# Mutating a minibinder against a Streptomyces tetratricopeptide repeat protein

The target is a tetratricopeptide repeat protein from Streptomyces, or possibly one domain of it.

Target sequence: MRAGTWRTLGDLQQTVAAFERALALDPANWSLYLDLADVRAEQGDFASAVRLVDQGRGYEPAELSLRAAGAAYRARLTGSPADLSELVELAPDLPNDSYRDLLFDHACAGPALPAELVAAARRVQTG

Starting binder: MRRLSREQRRELRQLRFQYYLFFFMYIMRERRAEREGATRPERRRMFILSRALFHLEAAIDRFA

The two are predicted to dock like this:
């Protein structure tokens, strides 16, 4: 037994397991795909995050949270100014401030994004 | 209200244990955040944990 390994409350592996168990019970639940995508983003795996958002959109194509997450994670993955702009357009209609902050934190860390565009996006995040 | 099989009662106990463990850990982090502040990654992880709690509660409610 590996007695020297410990994990904090934020252990992302344990949350993945919980989400995957829930998804096995309710495989068409679009929000579980979104929640898994958010964990993958915290792990730094934005390619998987985009793929999971796309899977959720297969069940609920018009869902605002999925569209915003897709924009944020594509912006982070590829540094696309167009995707960051899409997130900025969608953000005022997102109802949860904590989730809006989560998406902007990832999107604004995109590696090739112009600093002025990032600053403008951060103003929308905080406004 | 349905009567639960022995296996369903075991599953419900396991789900409740997981829920209370995550809930306790969430509260501990929330109290620390109030005293000392929270970094942006810590806030994101707390949000994710709250989503896990939501889905655990929904799973528990399926036994009602």
């Amino acid at each position: 037994m590996r007695a020297g390994t410990w994990r904090t409350l934020g252990d992302l592996q344990q949350t993945v397991a919980a989400f995957e168990r829930a998804l096995a019970l309710d495989p068409a639940n679009w929000s579980l795909y979104l929640d898994l995508a958010d964990v993958r983003a915290e792990q730094g795996d934005f390619a998987s995050a985009v793929r999971l958002v796309d899977q959720g959109r297969g069940y609920e194509p018009a869902e605002l949270s999925l569209r915003a997450a897709g924009a944020a994670y594509r912006a982070r993955l590829t540094g696309s100014p167009a995707d960051l702009s899409e997130l900025v357009e969608l953000a005022p209609d997102l109802p949860n401030d904590s989730y809006r902050d989560l998406l902007f934190d990832h999107a604004c860390a995109g590696p090739a994004l112009p600093a002025e565009l990032v600053a403008a996006a951060r103003r929308v995040q905080t406004g | 209200m349905r009567r639960l099989s022995r296996e369903q009662r075991r599953e419900l106990r396991q789900l409740r244990f997981q829920y209370y463990l995550f809930f306790f850990m969430y509260i501990m982090r929330e109290r620390r955040a109030e005293r000392e502040g929270a970094t942006r990654p810590e806030r994101r992880r707390m949000f994710i944990l709250s989503r896990a709690l939501f889905h655990l509660e929904a799973a528990i409610d399926r036994f009602a």

All structures and binding effects described here were predicted by computer, and none was measured.

## Round 1: Gln18Asp + Arg29Leu

In the binder's first helix, Gln18 grazed the target's Arg21, and Arg29 had no steady partner. Computed binding went up, and this pair entered the baseline, the best design so far. Asp18 formed a salt bridge with Arg21, while Leu29 made no lasting contact. The new charge pair may explain the gain, though the mutations were not tested separately.

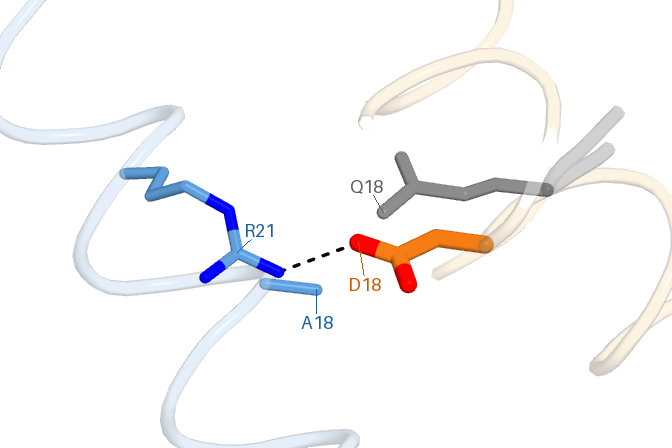
Gln18Asp beside the target's Ala18 and Arg21, with the old side chain gray, the new one orange and target residues blue. These views use one predicted model apiece and draw its polar contacts as dashes; a bond that most other predictions lack is treated as absent in the text.

## Round 2: Glu36Tyr + Arg40Ala

The binder's Glu36 had no stable target contact. Arg40, in its second helix, made a salt bridge with the target's Asp105 but also sat near the like-charged Arg122. Computed binding went down, so the baseline stayed. Tyr36 found no partner and Ala40 only brushed Asp105. The lost bridge perhaps outweighed any relief from repulsion.

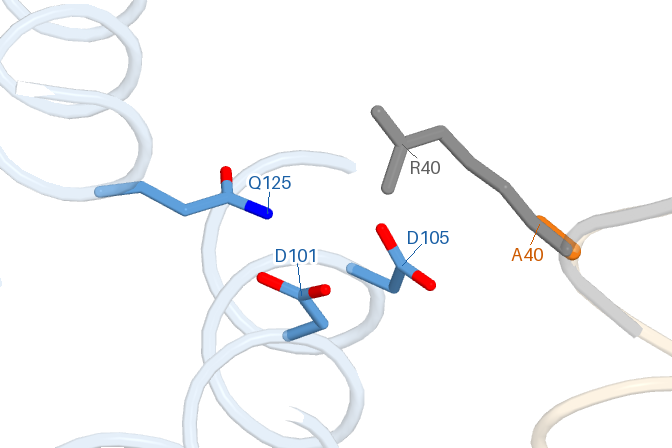
Arg40Ala with the target's Asp101, Asp105 and Gln125.

## Round 3: Met25Glu + Arg32Thr

On the first helix, Met25 lay against the target's Asp11, while Arg32 made no consistent contact. The pair raised computed binding and was kept. Glu25 skimmed the target's Thr8, and Thr32 rested on its Arg2, which also gained salt bridges to the binder's Glu36 and Glu42. A less positive binder surface may have let Arg2 settle in, though either mutation could be responsible.

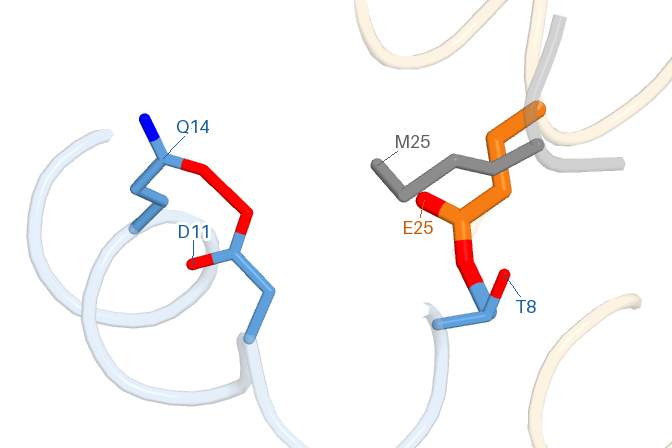
Met25Glu near the target's Thr8, Asp11 and Gln14.

## Round 4: His55Tyr

His55, on the second helix, nestled against the target's Phe19, Ser31, Leu32 and Asp35, and hydrogen-bonded to Asp35. With tyrosine there, computed binding went down sharply, and histidine stayed. The variant could not be placed on the target with confidence. Tyrosine's longer side chain probably could not fit the site while preserving that hydrogen bond.

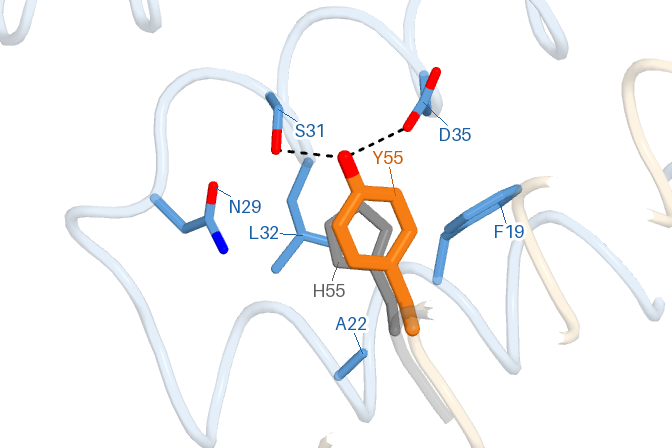
His55Tyr among the target's Phe19, Ser31, Leu32 and Asp35.

## Round 5: Gln14Ile

The binder's Gln14, in the first helix, leaned on the target's Arg21. Computed binding rose with this single mutation, which joined the baseline. Ile14 lay against the same residue, and the binder's Arg44 regained packing with the target's Glu42. Arginine has a hydrocarbon stem beneath its charged tip, and isoleucine may cover that stem better than polar glutamine does.

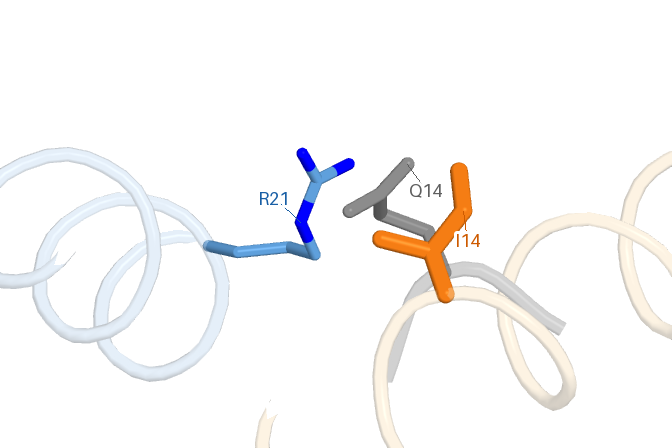
Gln14Ile next to the target's Arg21.

## Round 6: Arg62Glu

Near the end of the second helix, Arg62 rested on the target's Leu25 and hydrogen-bonded to its backbone. Reversing the charge sent computed binding far down, and the mutation was dropped. Glu62 held no steady contact. Glutamate cannot donate a hydrogen bond to a backbone carbonyl, and the target's neighboring Asp26 probably repelled it.

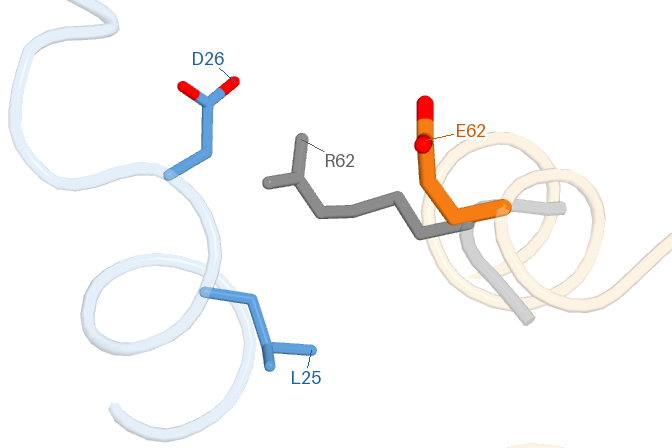
Arg62Glu with the target's Leu25 and Asp26.

## Round 7: Glu25Trp + Ala52Ile

The binder's Glu25 now lay against the target's Arg7, and Ala52, on the second helix, against its Phe19. Computed binding fell steeply, leaving the baseline unchanged. Trp25 reached the target's Trp6, Asp11 and Gln14, while Ile52 touched its Ala18 and Phe19. The added contacts did not explain the loss, but either bulky side chain may have disturbed a close fit.

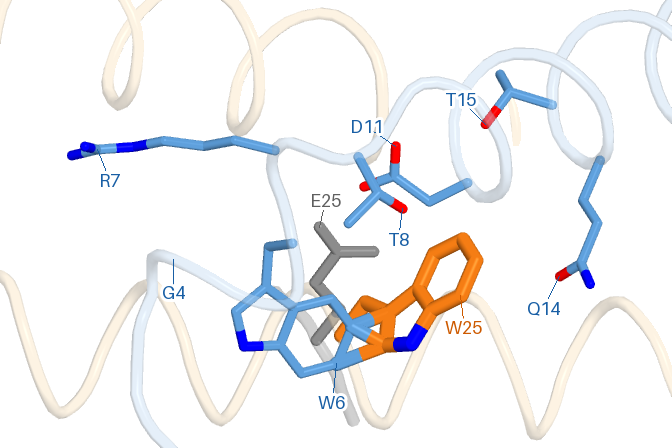
Glu25Trp near the target's Trp6, Arg7, Asp11 and Gln14.

## Round 8: Asp18Asn + His55Leu

In the current baseline, the binder's Asp18 only grazed the target's Gln14 and Ala18. His55 still occupied its site between the target's Phe19 and Asp35. A large drop in computed binding ruled out the pair, and no reliable bound structure emerged. Leucine cannot hydrogen-bond to Asp35, which fits the earlier sensitivity of position 55, although Asn18 may have contributed.

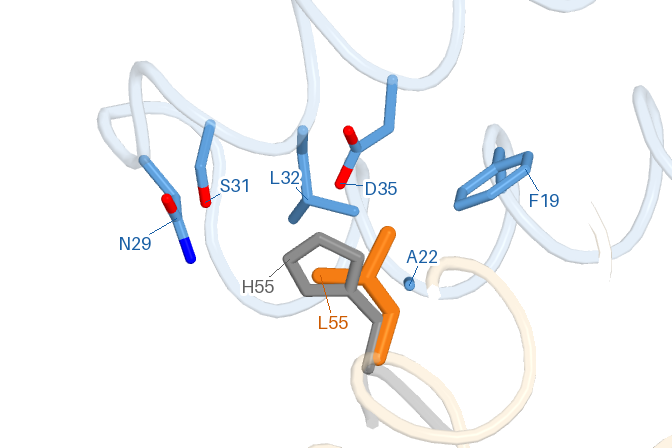
His55Leu laid onto the earlier design's pose, with the target's Phe19, Ser31, Leu32 and Asp35.

## Round 9: Leu29Phe + Arg45Ile

The binder's Leu29 had come to rest on the target's Gly4, and Arg45, in the second helix, hydrogen-bonded to its Thr15. Computed binding declined, and neither mutation was kept. Phe29 spread across the target's Ala3, Gly4 and Arg7, while Ile45 just brushed its Arg7, Leu12 and Glu42. The extra packing may not have made up for the missing hydrogen bond.

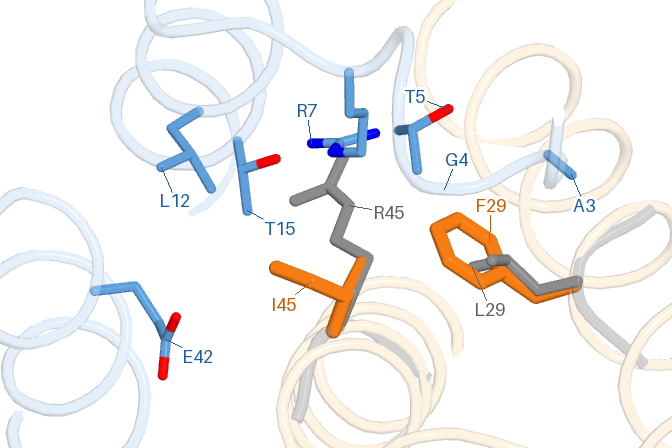
Arg45Ile and Leu29Phe with the target's Ala3, Gly4, Arg7, Leu12, Thr15 and Glu42.

## Round 10: Thr32Val + Phe63Leu

Both binder residues made only glancing contacts, Thr32 with the target's Arg2 and Phe63 with its Leu25. Computed binding held about level, so the baseline stood. Val32 settled on the target's Arg7 and Leu63 on its Leu25. The binder gained salt bridges to the target's Asp26 and Asp101 but lost bonds to its Arg2, and these shifts may have canceled out.

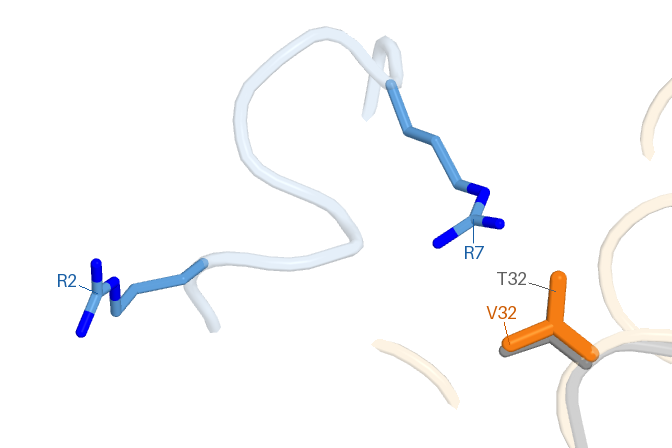
Thr32Val between the target's Arg2 and Arg7.

## Round 11: Arg62Glu + Phe63Tyr

At the binder's tail, Arg62 held the backbone of the target's Leu25, and Phe63 lightly touched the same residue. Computed binding went down a long way, and the pair was discarded. Neither new side chain kept a stable contact. Arg62Glu had caused a large loss alone, so it probably accounted for this one too.

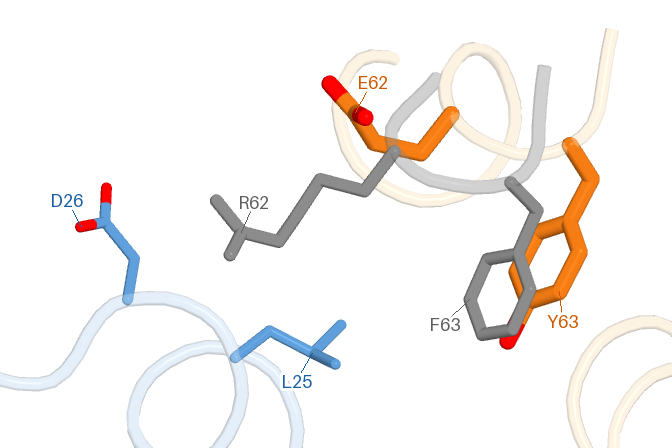
Arg62Glu and Phe63Tyr near the target's Leu25 and Asp26.

## Round 12: Phe47His + Ala52Asp

Along the second helix, Phe47 sat against the target's Tyr99 and Ala52 against its Phe19. Computed binding plunged, and both original residues stayed. The prediction gave no trustworthy arrangement of the two proteins. Both mutations made a nonpolar contact more polar, and burying aspartate's charge against Phe19 would probably be especially costly.

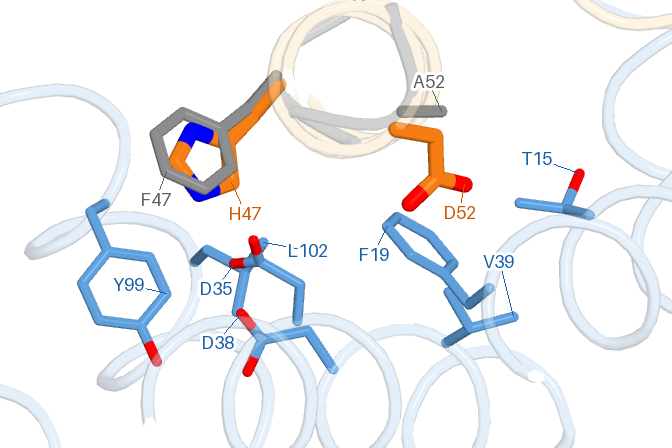
Phe47His and Ala52Asp laid onto the earlier design's pose, with target residues including Phe19 and Tyr99.

## Round 13: Phe17Met + Arg51Lys

Phe17, on the first helix, skimmed the target's Gln14, while Arg51, on the second, formed a salt bridge with its Asp35. These mutations lowered computed binding and were set aside. Met17 had no steady partner, and Lys51 touched Asp35 without bridging to it. Lysine keeps the charge but may lack the reach and forked tip that let arginine engage this carboxylate.

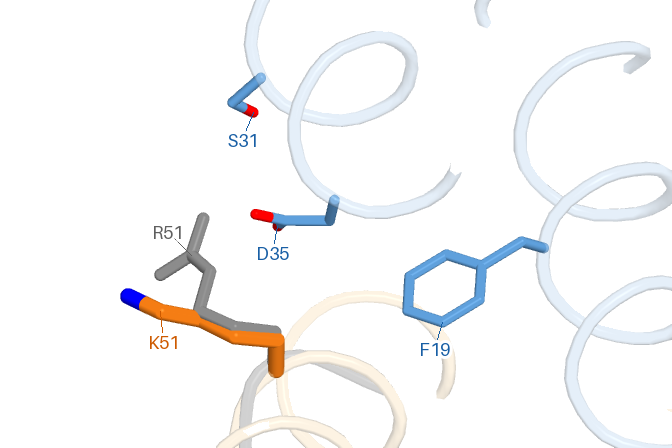
Arg51Lys with the target's Phe19, Ser31 and Asp35.

## Round 14: Leu29Ser + Arg45Glu

The binder's Leu29 covered the target's Gly4, and Arg45 bonded to its Thr15. Down went computed binding, by a wide margin, and the baseline remained. Ser29 hydrogen-bonded to the backbone of Gly4, while Glu45 lay against the target's Trp6. The Thr15 bond was gone again, and a negative charge may also have been unwelcome near the target's Asp11.

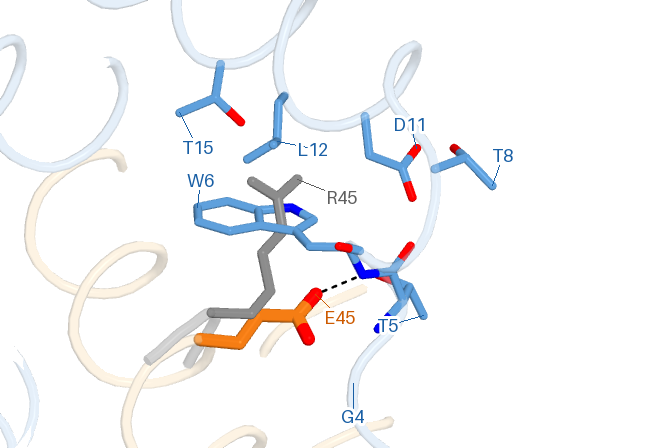
Arg45Glu among the target's Trp6, Asp11, Leu12 and Thr15.

## Round 15: Glu36Asp + Arg51Lys

Both binder residues made salt bridges, Glu36 with the target's Arg2 and Arg51 with its Asp35. Although the charges were preserved, computed binding dropped heavily, and the pair was rejected. Asp36 kept its bridge, but Lys51 again formed none. That repeated loss points toward arginine at position 51, though the steeper fall than in round 13 suggests the accompanying mutation mattered too.

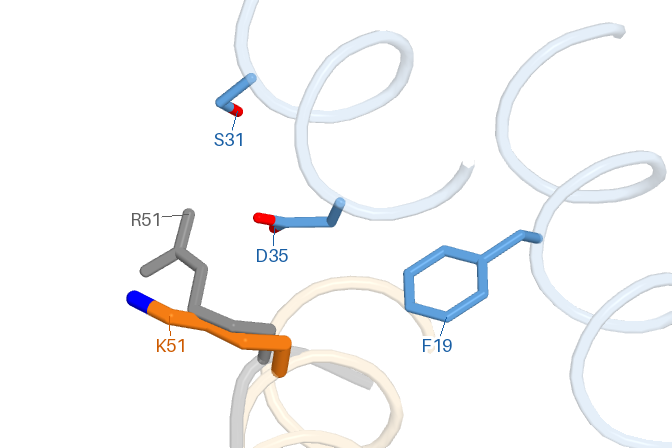
Arg51Lys beside the target's Asp35, with its Phe19 and Ser31 also drawn.

## Round 16: Arg45Tyr + Ala59Lys

On the second helix, Arg45 bonded to the target's Thr15 and Ala59 just reached its Leu25. Computed binding decreased, so neither mutation carried forward. Tyr45 lay against the target's Asp11 and Leu12, with no bond to Thr15. Lys59 grazed the target's Ala22 and Leu25, and may have crowded the binder's Arg62, which lost its hold on Leu25.

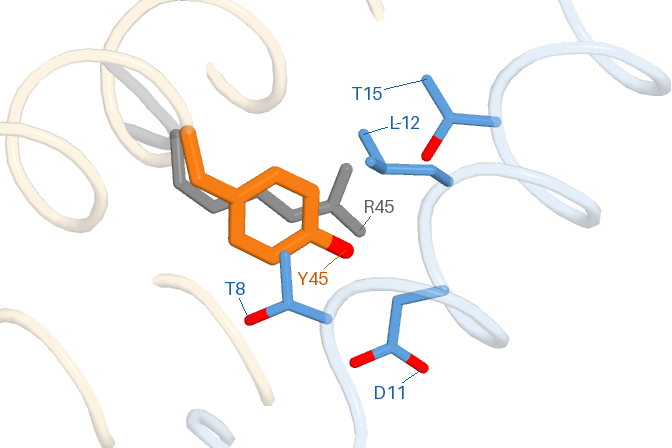
Arg45Tyr with the target's Thr8, Asp11, Leu12 and Thr15.

## Round 17: Phe22Leu + Ala52Lys

Phe22, in the first helix, covered the target's Thr15 and Ala18, and Ala52 faced its Phe19. The result was much lower computed binding, with no dependable model of the complex, and the baseline was retained. Leucine offers less surface than phenylalanine, and lysine probably had too little room. Every larger residue tried at position 52 accompanied a large loss, though always alongside another mutation.

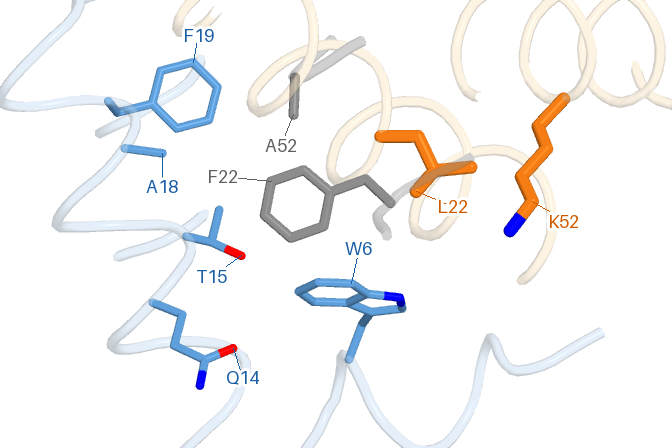
Phe22Leu and Ala52Lys laid onto the earlier design's pose, with the target's Thr15, Ala18 and Phe19.

## Round 18: Leu15Arg + Asp18Gln

These first-helix residues made light contacts, Leu15 with the target's Arg21 and Leu25, and Asp18 with its Gln14 and Ala18. Computed binding went down markedly, and the pair was not adopted. Arg15 pressed against Arg21, Gln18 only brushed Ala18, and the binder's Ile14 lost its packing on Arg21. Adding a positive charge and removing a negative one near that arginine probably caused repulsion.

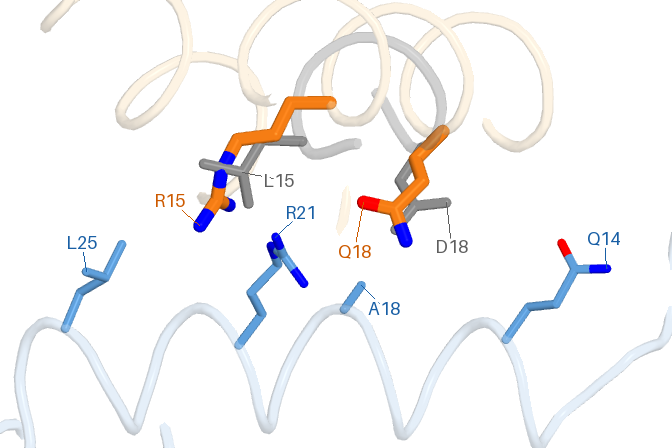
Leu15Arg and Asp18Gln with the target's Gln14, Ala18, Arg21 and Leu25.

## Round 19: Glu25Gly + Arg44Leu

The binder's Glu25 rested on the target's Arg7. Arg44, on the second helix, lay against the target's Leu102 and formed salt bridges with its Glu42 and Asp105. Computed binding sank far below the baseline, which stayed in place. Gly25 made no steady contact, and Leu44 kept the packing but lost both bridges. Unpaired target acids were a likely cost, and glycine may also have loosened the first helix.

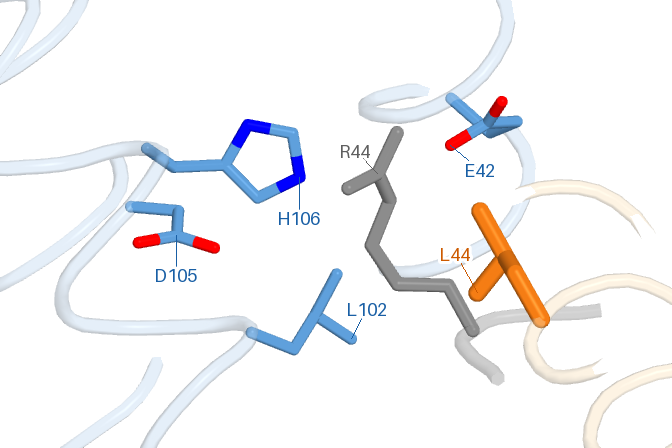
Arg44Leu among the target's Glu42, Leu102, Asp105 and His106.

## The final design

The best design was the baseline from round 5, carrying Gln14Ile + Gln18Asp + Met25Glu + Arg29Leu + Arg32Thr, all in the first helix. Its computed binding was far above that of the start, and its interface was predicted with confidence.

Final binder: MRRLSREQRRELRILRFDYYLFFFEYIMLERTAEREGATRPERRRMFILSRALFHLEAAIDRFA

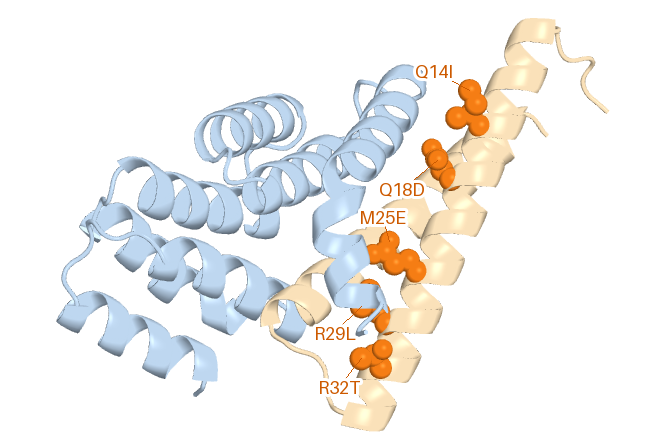
The whole final complex, with the target pale blue, the binder pale orange and side chains that differ from the start as orange spheres.

## What this target wants from a binder

The predictions favor a second helix rich in arginine. Binder positions 40 and 44 pair with the target's Asp105, and 44 also with its Glu42. Position 51 pairs with the target's Asp35, 45 bonds to its Thr15, and 62 holds the backbone of its Leu25. Among them, the favored residues are histidine at 55 for packing and hydrogen bonding, a small alanine at 52 against the target's Phe19, and nonpolar side chains at 47 and 48 against its Tyr99 and Val39.

Facing the target's Arg2, Arg7 and Arg21, the predictions favor acidic or uncharged residues. These include the binder's Ile14, Asp18, Glu25, Glu36 and Glu42, with Phe22 and Leu29 supplying nonpolar packing nearby.

The changes to avoid, by the same predictions, are glutamate at 62, replacing His55, bulk or charge at 52, lysine at 51, and added positive charge beside the target's Arg21. Only the preferences at 14, 55 and 62 were tested by single mutations, so the rest are inferred from paired changes and modeled contacts.